# Design review: a minibinder against desulfoferrodoxin

The target was desulfoferrodoxin, with this sequence: MKKFYRCDHCGIIVGVVEEGGGTLICCGEPMRALEANTTDAAQEKHVPVVEVNGSLVTVTVGSVAHPMLEEHHIAWIALETDQGMQRKVLAPTGEPKAVFALTEGEKPVAAYEYCNLHGLWKKEL

Starting binder: GRRERARFEEDENGRIRFVELEYLDENGRLVRAAFYSSMTKEEMREELEELAREYPAFARSYRFFLRELGIKPP

Co-folded model of the target and the binder:
Amino acid sequence: MKKFYRCDHCGIIVGVVEEGGGTLICCGEPMRALEANTTDAAQEKHVPVVEVNGSLVTVTVGSVAHPMLEEHHIAWIALETDQGMQRKVLAPTGEPKAVFALTEGEKPVAAYEYCNLHGLWKKEL
Amino acid sequence: GRRERARFEEDENGRIRFVELEYLDENGRLVRAAFYSSMTKEEMREELEELAREYPAFARSYRFFLRELGIKPP
Repeated sequence: MKKFYRCDHCGIIVGVVEEGGGTLICCGEPMRALEANTTDAAQEKHVPVVEVNGSLVTVTVGSVAHPMLEEHHIAWIALETDQGMQRKVLAPTGEPKAVFALTEGEKPVAAYEYCNLHGLWKKEL
Repeated sequence: GRRERARFEEDENGRIRFVELEYLDENGRLVRAAFYSSMTKEEMREELEELAREYPAFARSYRFFLRELGIKPP
């Protein structure tokens, strides 16, 4: 089971909190699993860049500037750790950057971002 | 005069640290586009050119933004 699914009819995106054996259905259809790093788009503008400084993890999208406008933007950034996941919503015309705080002993595992046109992108840590 | 606006910062080496642009959409409304990564002026020109190719409404303001940012047109 993947971490994120989308309904192409209504646009809802869900994150899987607890894995199960079932099929996610929305609008009468199976939801589409979001496969990271599979869309034909500029890798350098989409793969998250992660900086760890003490307990702070800064995730920026990407190593080359991604445009931020209503029609085309980074909608949210997520950080997966060995203890869970945090997600931060971005303003469509704001800075495509998020800062996450780790607790003692918590290890960052992966960063994700969702581009409204180019889908899910991931950086393994 | 023109309603379009550009807000940006340029560093001591001539790189543009970020740019926030307001331009008119197809309905005459002010909308925004932004880039938040340090770029040379040539890199910024390439990004603005790509945006102009994709969005005709932005294209109408493209040369104005080049001038506001001090970027030589191609």

Every structure and outcome here reflects a computer's prediction of the interface, and none was measured in a laboratory.

## Strand 3 and helix 1 of the binder

The first mutant, A34->D, ranked lower than the starting design, which remained the current lead. Binder A34, on strand 3, had formed a backbone-to-backbone hydrogen bond with target M68, but the mutant could not be placed reliably on the target. Aspartate favors strands poorly and holds its charge close to the main chain, so it may have disturbed that pairing.

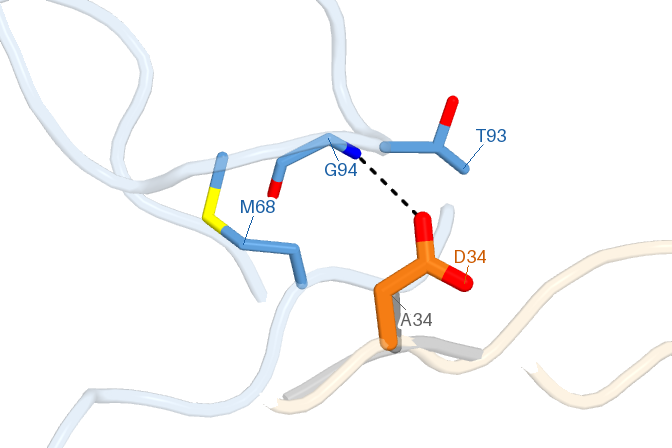
The A34->D mutation near target M68, T93 and G94, with the old side chain gray, the new one orange and target residues blue. Dashes in these pictures mark polar contacts in a single prediction; the text follows the consensus of the predictions, so the two can differ.

E50->I + Y55->V also gave a predicted loss. Binder E50, on helix 1, had made a salt bridge with target K45, while Y55, in a loop, had rested against target L69 and E71. No dependable binding arrangement emerged. Isoleucine cannot pair with a charge and valine has little of tyrosine's reach, so either could have been responsible.

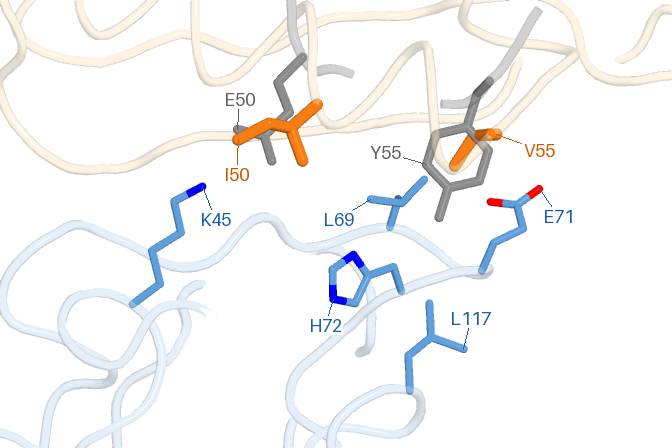
The E50->I + Y55->V mutations, shown with target K45, L69, E71 and H72.

With R32->N + F35->S, the modelled interaction got weaker. On strand 3, R32 had hydrogen-bonded to target T93 and lain against it, and F35 had covered target A65 and P67. The mutant's position was uncertain. Both replacements were shorter and offered less nonpolar surface, a plausible cost, though their effects could not be separated.

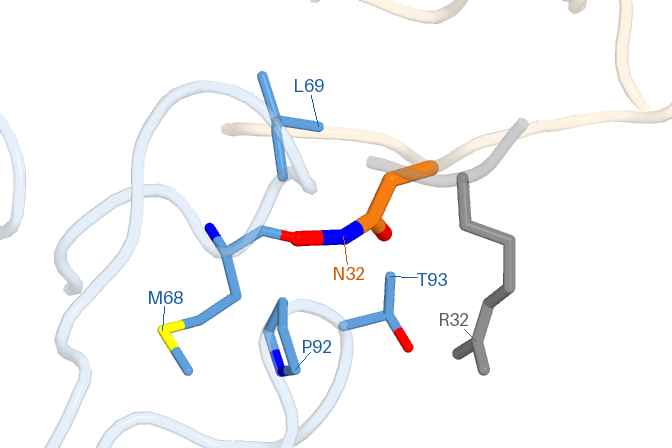
The R32->N mutation beside target M68, L69, P92 and T93.

A34->R + Y55->F ranked about level with the current lead and was not kept. R34 preserved the backbone bond to target M68, reached the backbone of target T93 with another hydrogen bond and leaned on that residue. F55 touched target E71 and H72, leaving L69. Binder Y23, A33 and Y36 gained contacts, while R32 and F35 lost some packing, so these shifts may have offset one another.

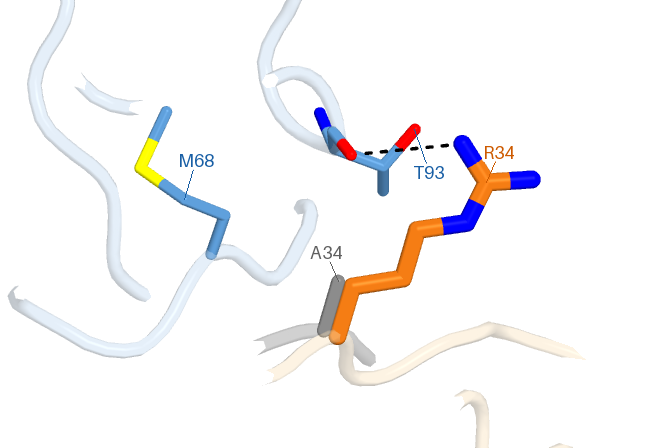
The A34->R mutation with target M68 and T93.

E47->Q + Y55->L ranked higher and became the current lead. On helix 1, Q47 exchanged the salt bridge with target K45 for a hydrogen bond and added one to the backbone of target A65. An amide can donate to a backbone carbonyl, which a charged glutamate cannot. L55 still touched target E71 but not L69, which binder A33 now met, and binder E54 engaged target H72. Neither mutation could be credited alone.

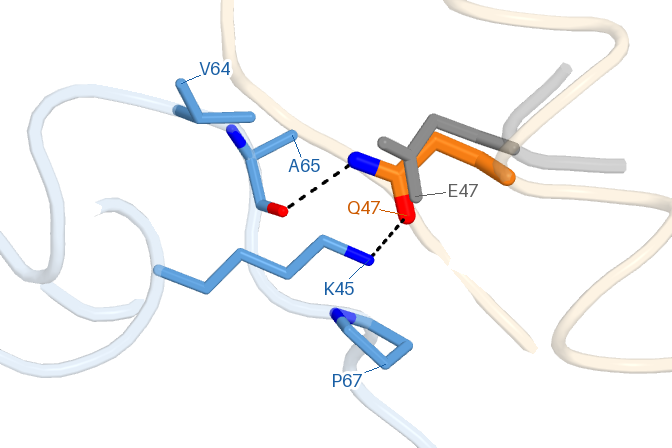
The E47->Q mutation among target K45, V64, A65 and P67.

## Facing the target's loops

V31->K + Y36->W, both on strand 3, produced a large predicted gain and took over as the current lead. V31 had made no lasting contact, whereas K31 formed salt bridges with target E70 and E71. W36 kept the tyrosine's packing on target G94, E95 and P96 and its hydrogen bond to the T93 backbone, adding one to the G94 backbone but leaving M68. Binder Y23 met target L69, and F35 left target A65. Charge pairing and the broader ring may both have helped.

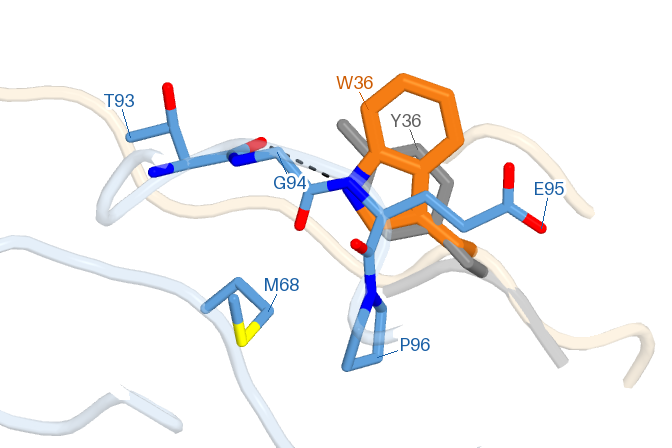
The Y36->W mutation against target M68, T93, G94, E95 and P96.

K31->G + E50->I ranked far lower. The mutations removed the side chains behind the salt bridges to target E70, E71 and K45, and the prediction did not settle on a binding geometry. Glycine could also have loosened strand 3. E50->I had now appeared in both this mutant and an earlier unfavorable one, though never by itself.

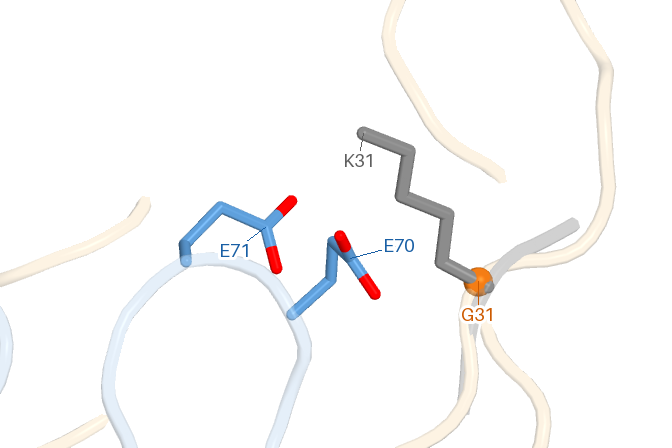
The K31->G mutation next to target E70 and E71.

The single mutation E54->Q made the modelled interaction much weaker. This helix 1 position kept its hydrogen bond to target H72 and even added packing there, while binder W36 regained target M68. The contacts therefore did not explain the loss. Since glutamine is nearly the size of glutamate, the negative charge itself may have mattered.

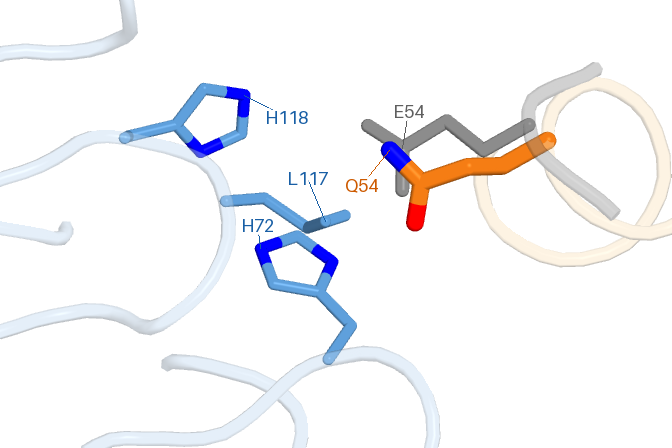
The E54->Q mutation near target H72, L117 and H118.

A large predicted loss followed R32->Q + W36->Y. Q32 reproduced the arginine's hydrogen bond and packing with target T93. Y36 still lay over target G94, E95 and P96 and bonded to the T93 backbone, but the bond to G94 disappeared. Binder F35 recovered target A65. These modest shifts hardly accounted for so large a drop; the smaller ring, the missing positive charge or both may have contributed.

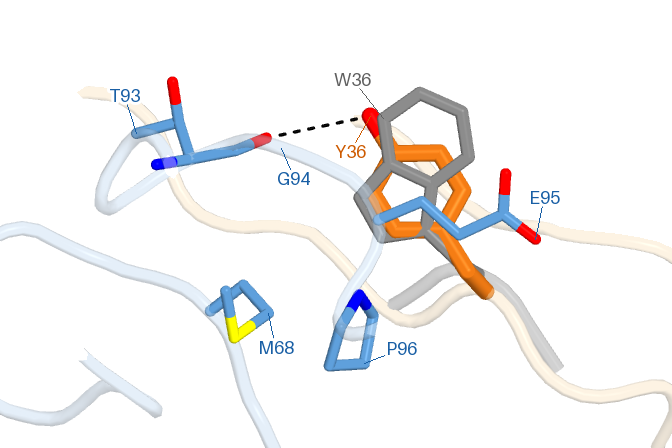
The W36->Y mutation with target M68, T93, G94, E95 and P96.

F35->W ranked higher and was adopted as the current lead. Both the old and the new ring on strand 3 lay against target P67, so no new partner explained the gain. Proline stacks well on aromatic faces, and the larger indole probably covered it more fully.

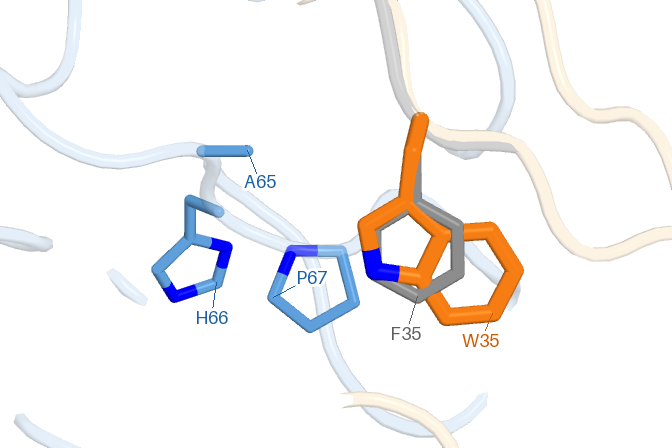
The F35->W mutation beside target A65, H66 and P67.

## Around target A65 to H72, and the binder's sheet

For S37->V + E54->K, the modelled interaction was much weaker. On strand 3, V37 touched target A65 as serine had, but K54 gave up the hydrogen bond to target H72 and only grazed it. Binder W36 picked up target M68, while Y23 left target L69, L55 left target E71 and K31 lost its salt bridge with target E70. Together with the glutamine result, this suggested a preference for an acid at binder position 54, although valine could have shared the blame.

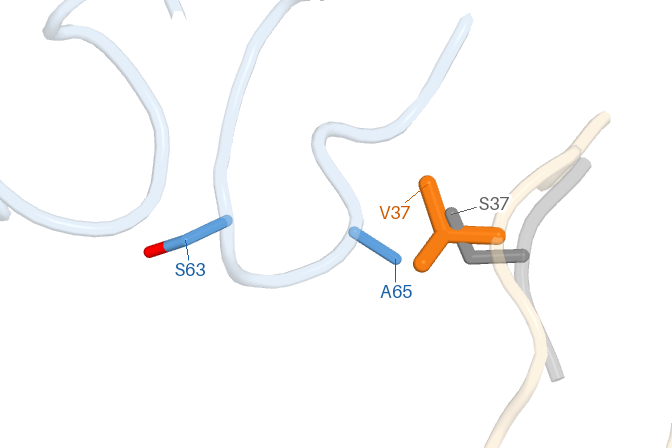
The S37->V mutation near target S63 and A65.

A33->L + A34->L ranked far below the current lead. Binder A33 had sat against target L69, and A34 had paired with the backbone of target M68. With leucines in their place, the complex could not be modelled with confidence. Position 34 had already accommodated a long arginine, so crowding at position 33 seemed the likelier cause, though the pair did not prove it.

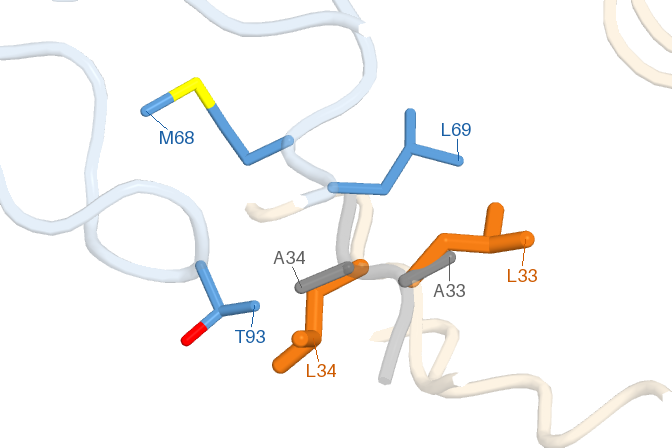
The A33->L + A34->L mutations with target M68, L69 and T93.

L51->Y brought a large predicted loss. The helix 1 leucine had nestled against target L69, and the tyrosine mutant had no trustworthy placement. A longer, rigid ring ending in a polar hydroxyl probably did not fit a space suited to a compact aliphatic side chain.

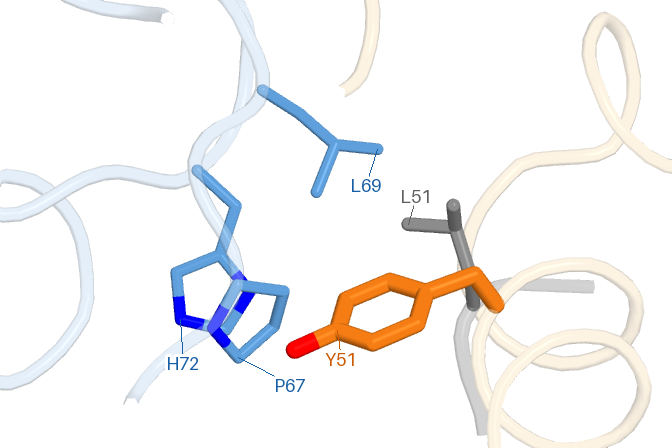
The L51->Y mutation among target P67, L69 and H72.

The mutant L24->V + L30->R ranked lower. Neither position, on strands 2 and 3 respectively, touched the target consistently before or after, but binder Y23 lost its packing on target L69. The effect was presumably indirect, perhaps a shift in the sheet that held the contacting residues in place.

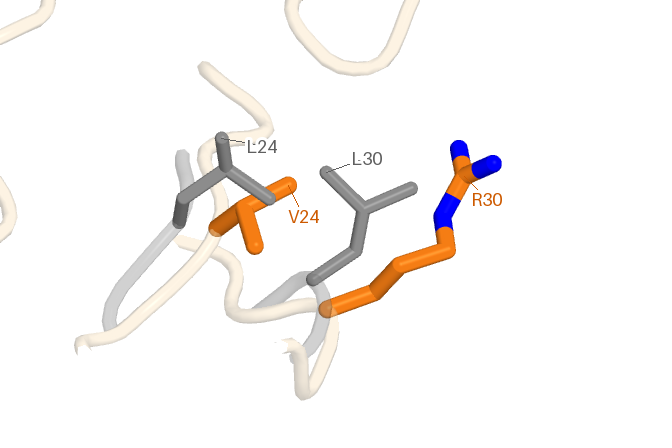
The L24->V + L30->R mutations, with no target residue close enough to be drawn.

A34->R + S37->G strengthened the modelled interaction and became the current lead. R34 again kept the backbone pairing with target M68, while bonding to the T93 backbone and packing against that residue. G37 retained only a glancing contact with target A65, which W35 now covered. W36 added packing on target M68 and T93 but lost its hydrogen bonds to the T93 and G94 backbones. Glycine may have made room for this rearrangement, but arginine's earlier appearance had involved a different design and partner mutation, so the credit could not be divided.

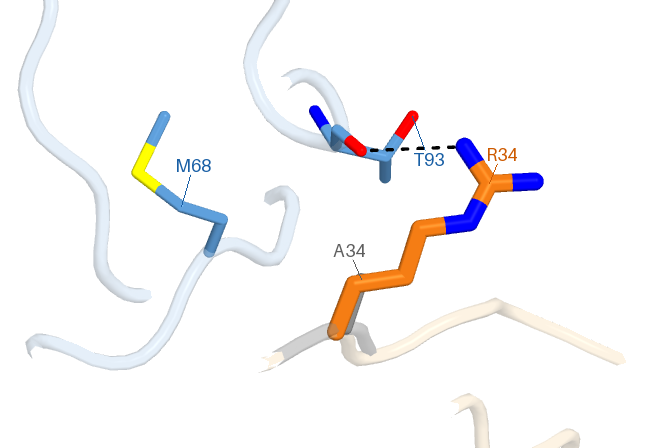
The A34->R mutation alongside target M68 and T93.

W36->L + Q47->R ranked much lower. W36 had spanned target M68 and the stretch from T93 to P96, and Q47 had hydrogen-bonded to target K45 and the A65 backbone. The mutant's binding position was unresolved. Leucine could hardly cover the same surface, and arginine would have brought a positive charge near target K45; either might have sufficed.

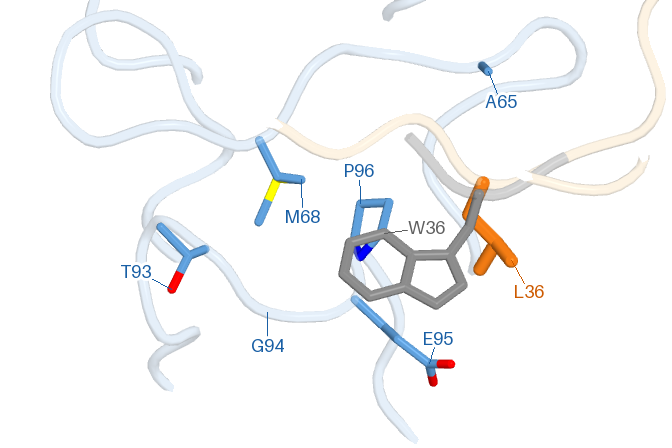
The W36->L mutation with target A65, M68 and T93 to P96.

With A33->W, the predicted loss was large. The alanine had fitted against target L69, and no reliable complex was found with tryptophan. This mutation, made alone, supported the inference that binder position 33 had little spare room, perhaps because bulk there would obstruct the neighboring backbone pairing with target M68.

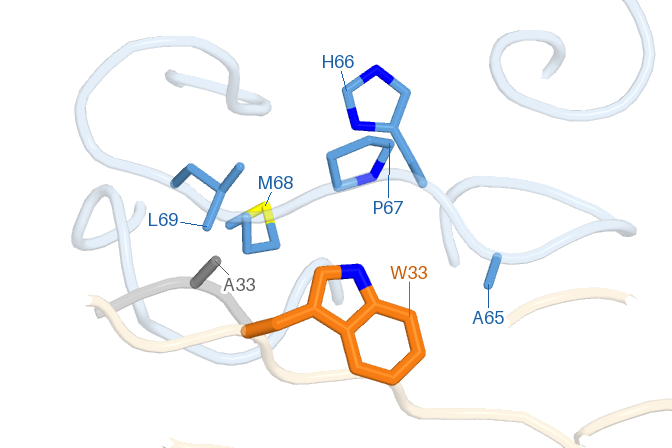
The A33->W mutation near target A65 to L69.

## What the target wants from a binder

The best design carried V31->K + A34->R + F35->W + Y36->W + S37->G + E47->Q + Y55->L. It ranked far higher than the starting design, and its interface was predicted with confidence.

Final binder: GRRERARFEEDENGRIRFVELEYLDENGRLKRARWWGSMTKEEMREQLEELARELPAFARSYRFFLRELGIKPP

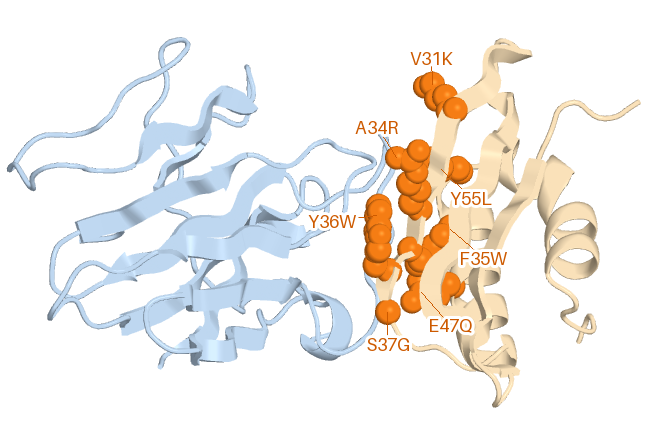
The whole final complex, with the target pale blue, the binder pale orange and side chains that differ from the start as orange spheres.

The predictions favored an interface built on binder strand 3, with position 34 paired to the backbone of target M68. Arginine there also reached target T93. Next to it, they favored broad aromatic rings: W35 over target A65 and P67, and W36 across target M68 and T93 to P96. Only the tryptophan at position 35 was shown to help on its own, and G37 was favored only in company with R34.

Around target L69, the predictions favored a close nonpolar fit from binder A33 and L51, with Y23 alongside and hydrogen-bonded to target E71. Binder M39 touched target A65, though it was never varied, and L55 touched target E71. The preferred polar arrangement set binder K31 against target E70 and E71, Q47 and E50 against target K45, and E54 against target H72.

The clearest things to avoid, according to the predictions, were aspartate at binder position 34, a bulky ring at 33 or 51, and loss of the acid at 54. Paired mutations also cautioned against smaller side chains at 32, 35 and 36, removing the charge at 31 or 50, a positive charge at 47, and disturbing the sheet at L24 and L30.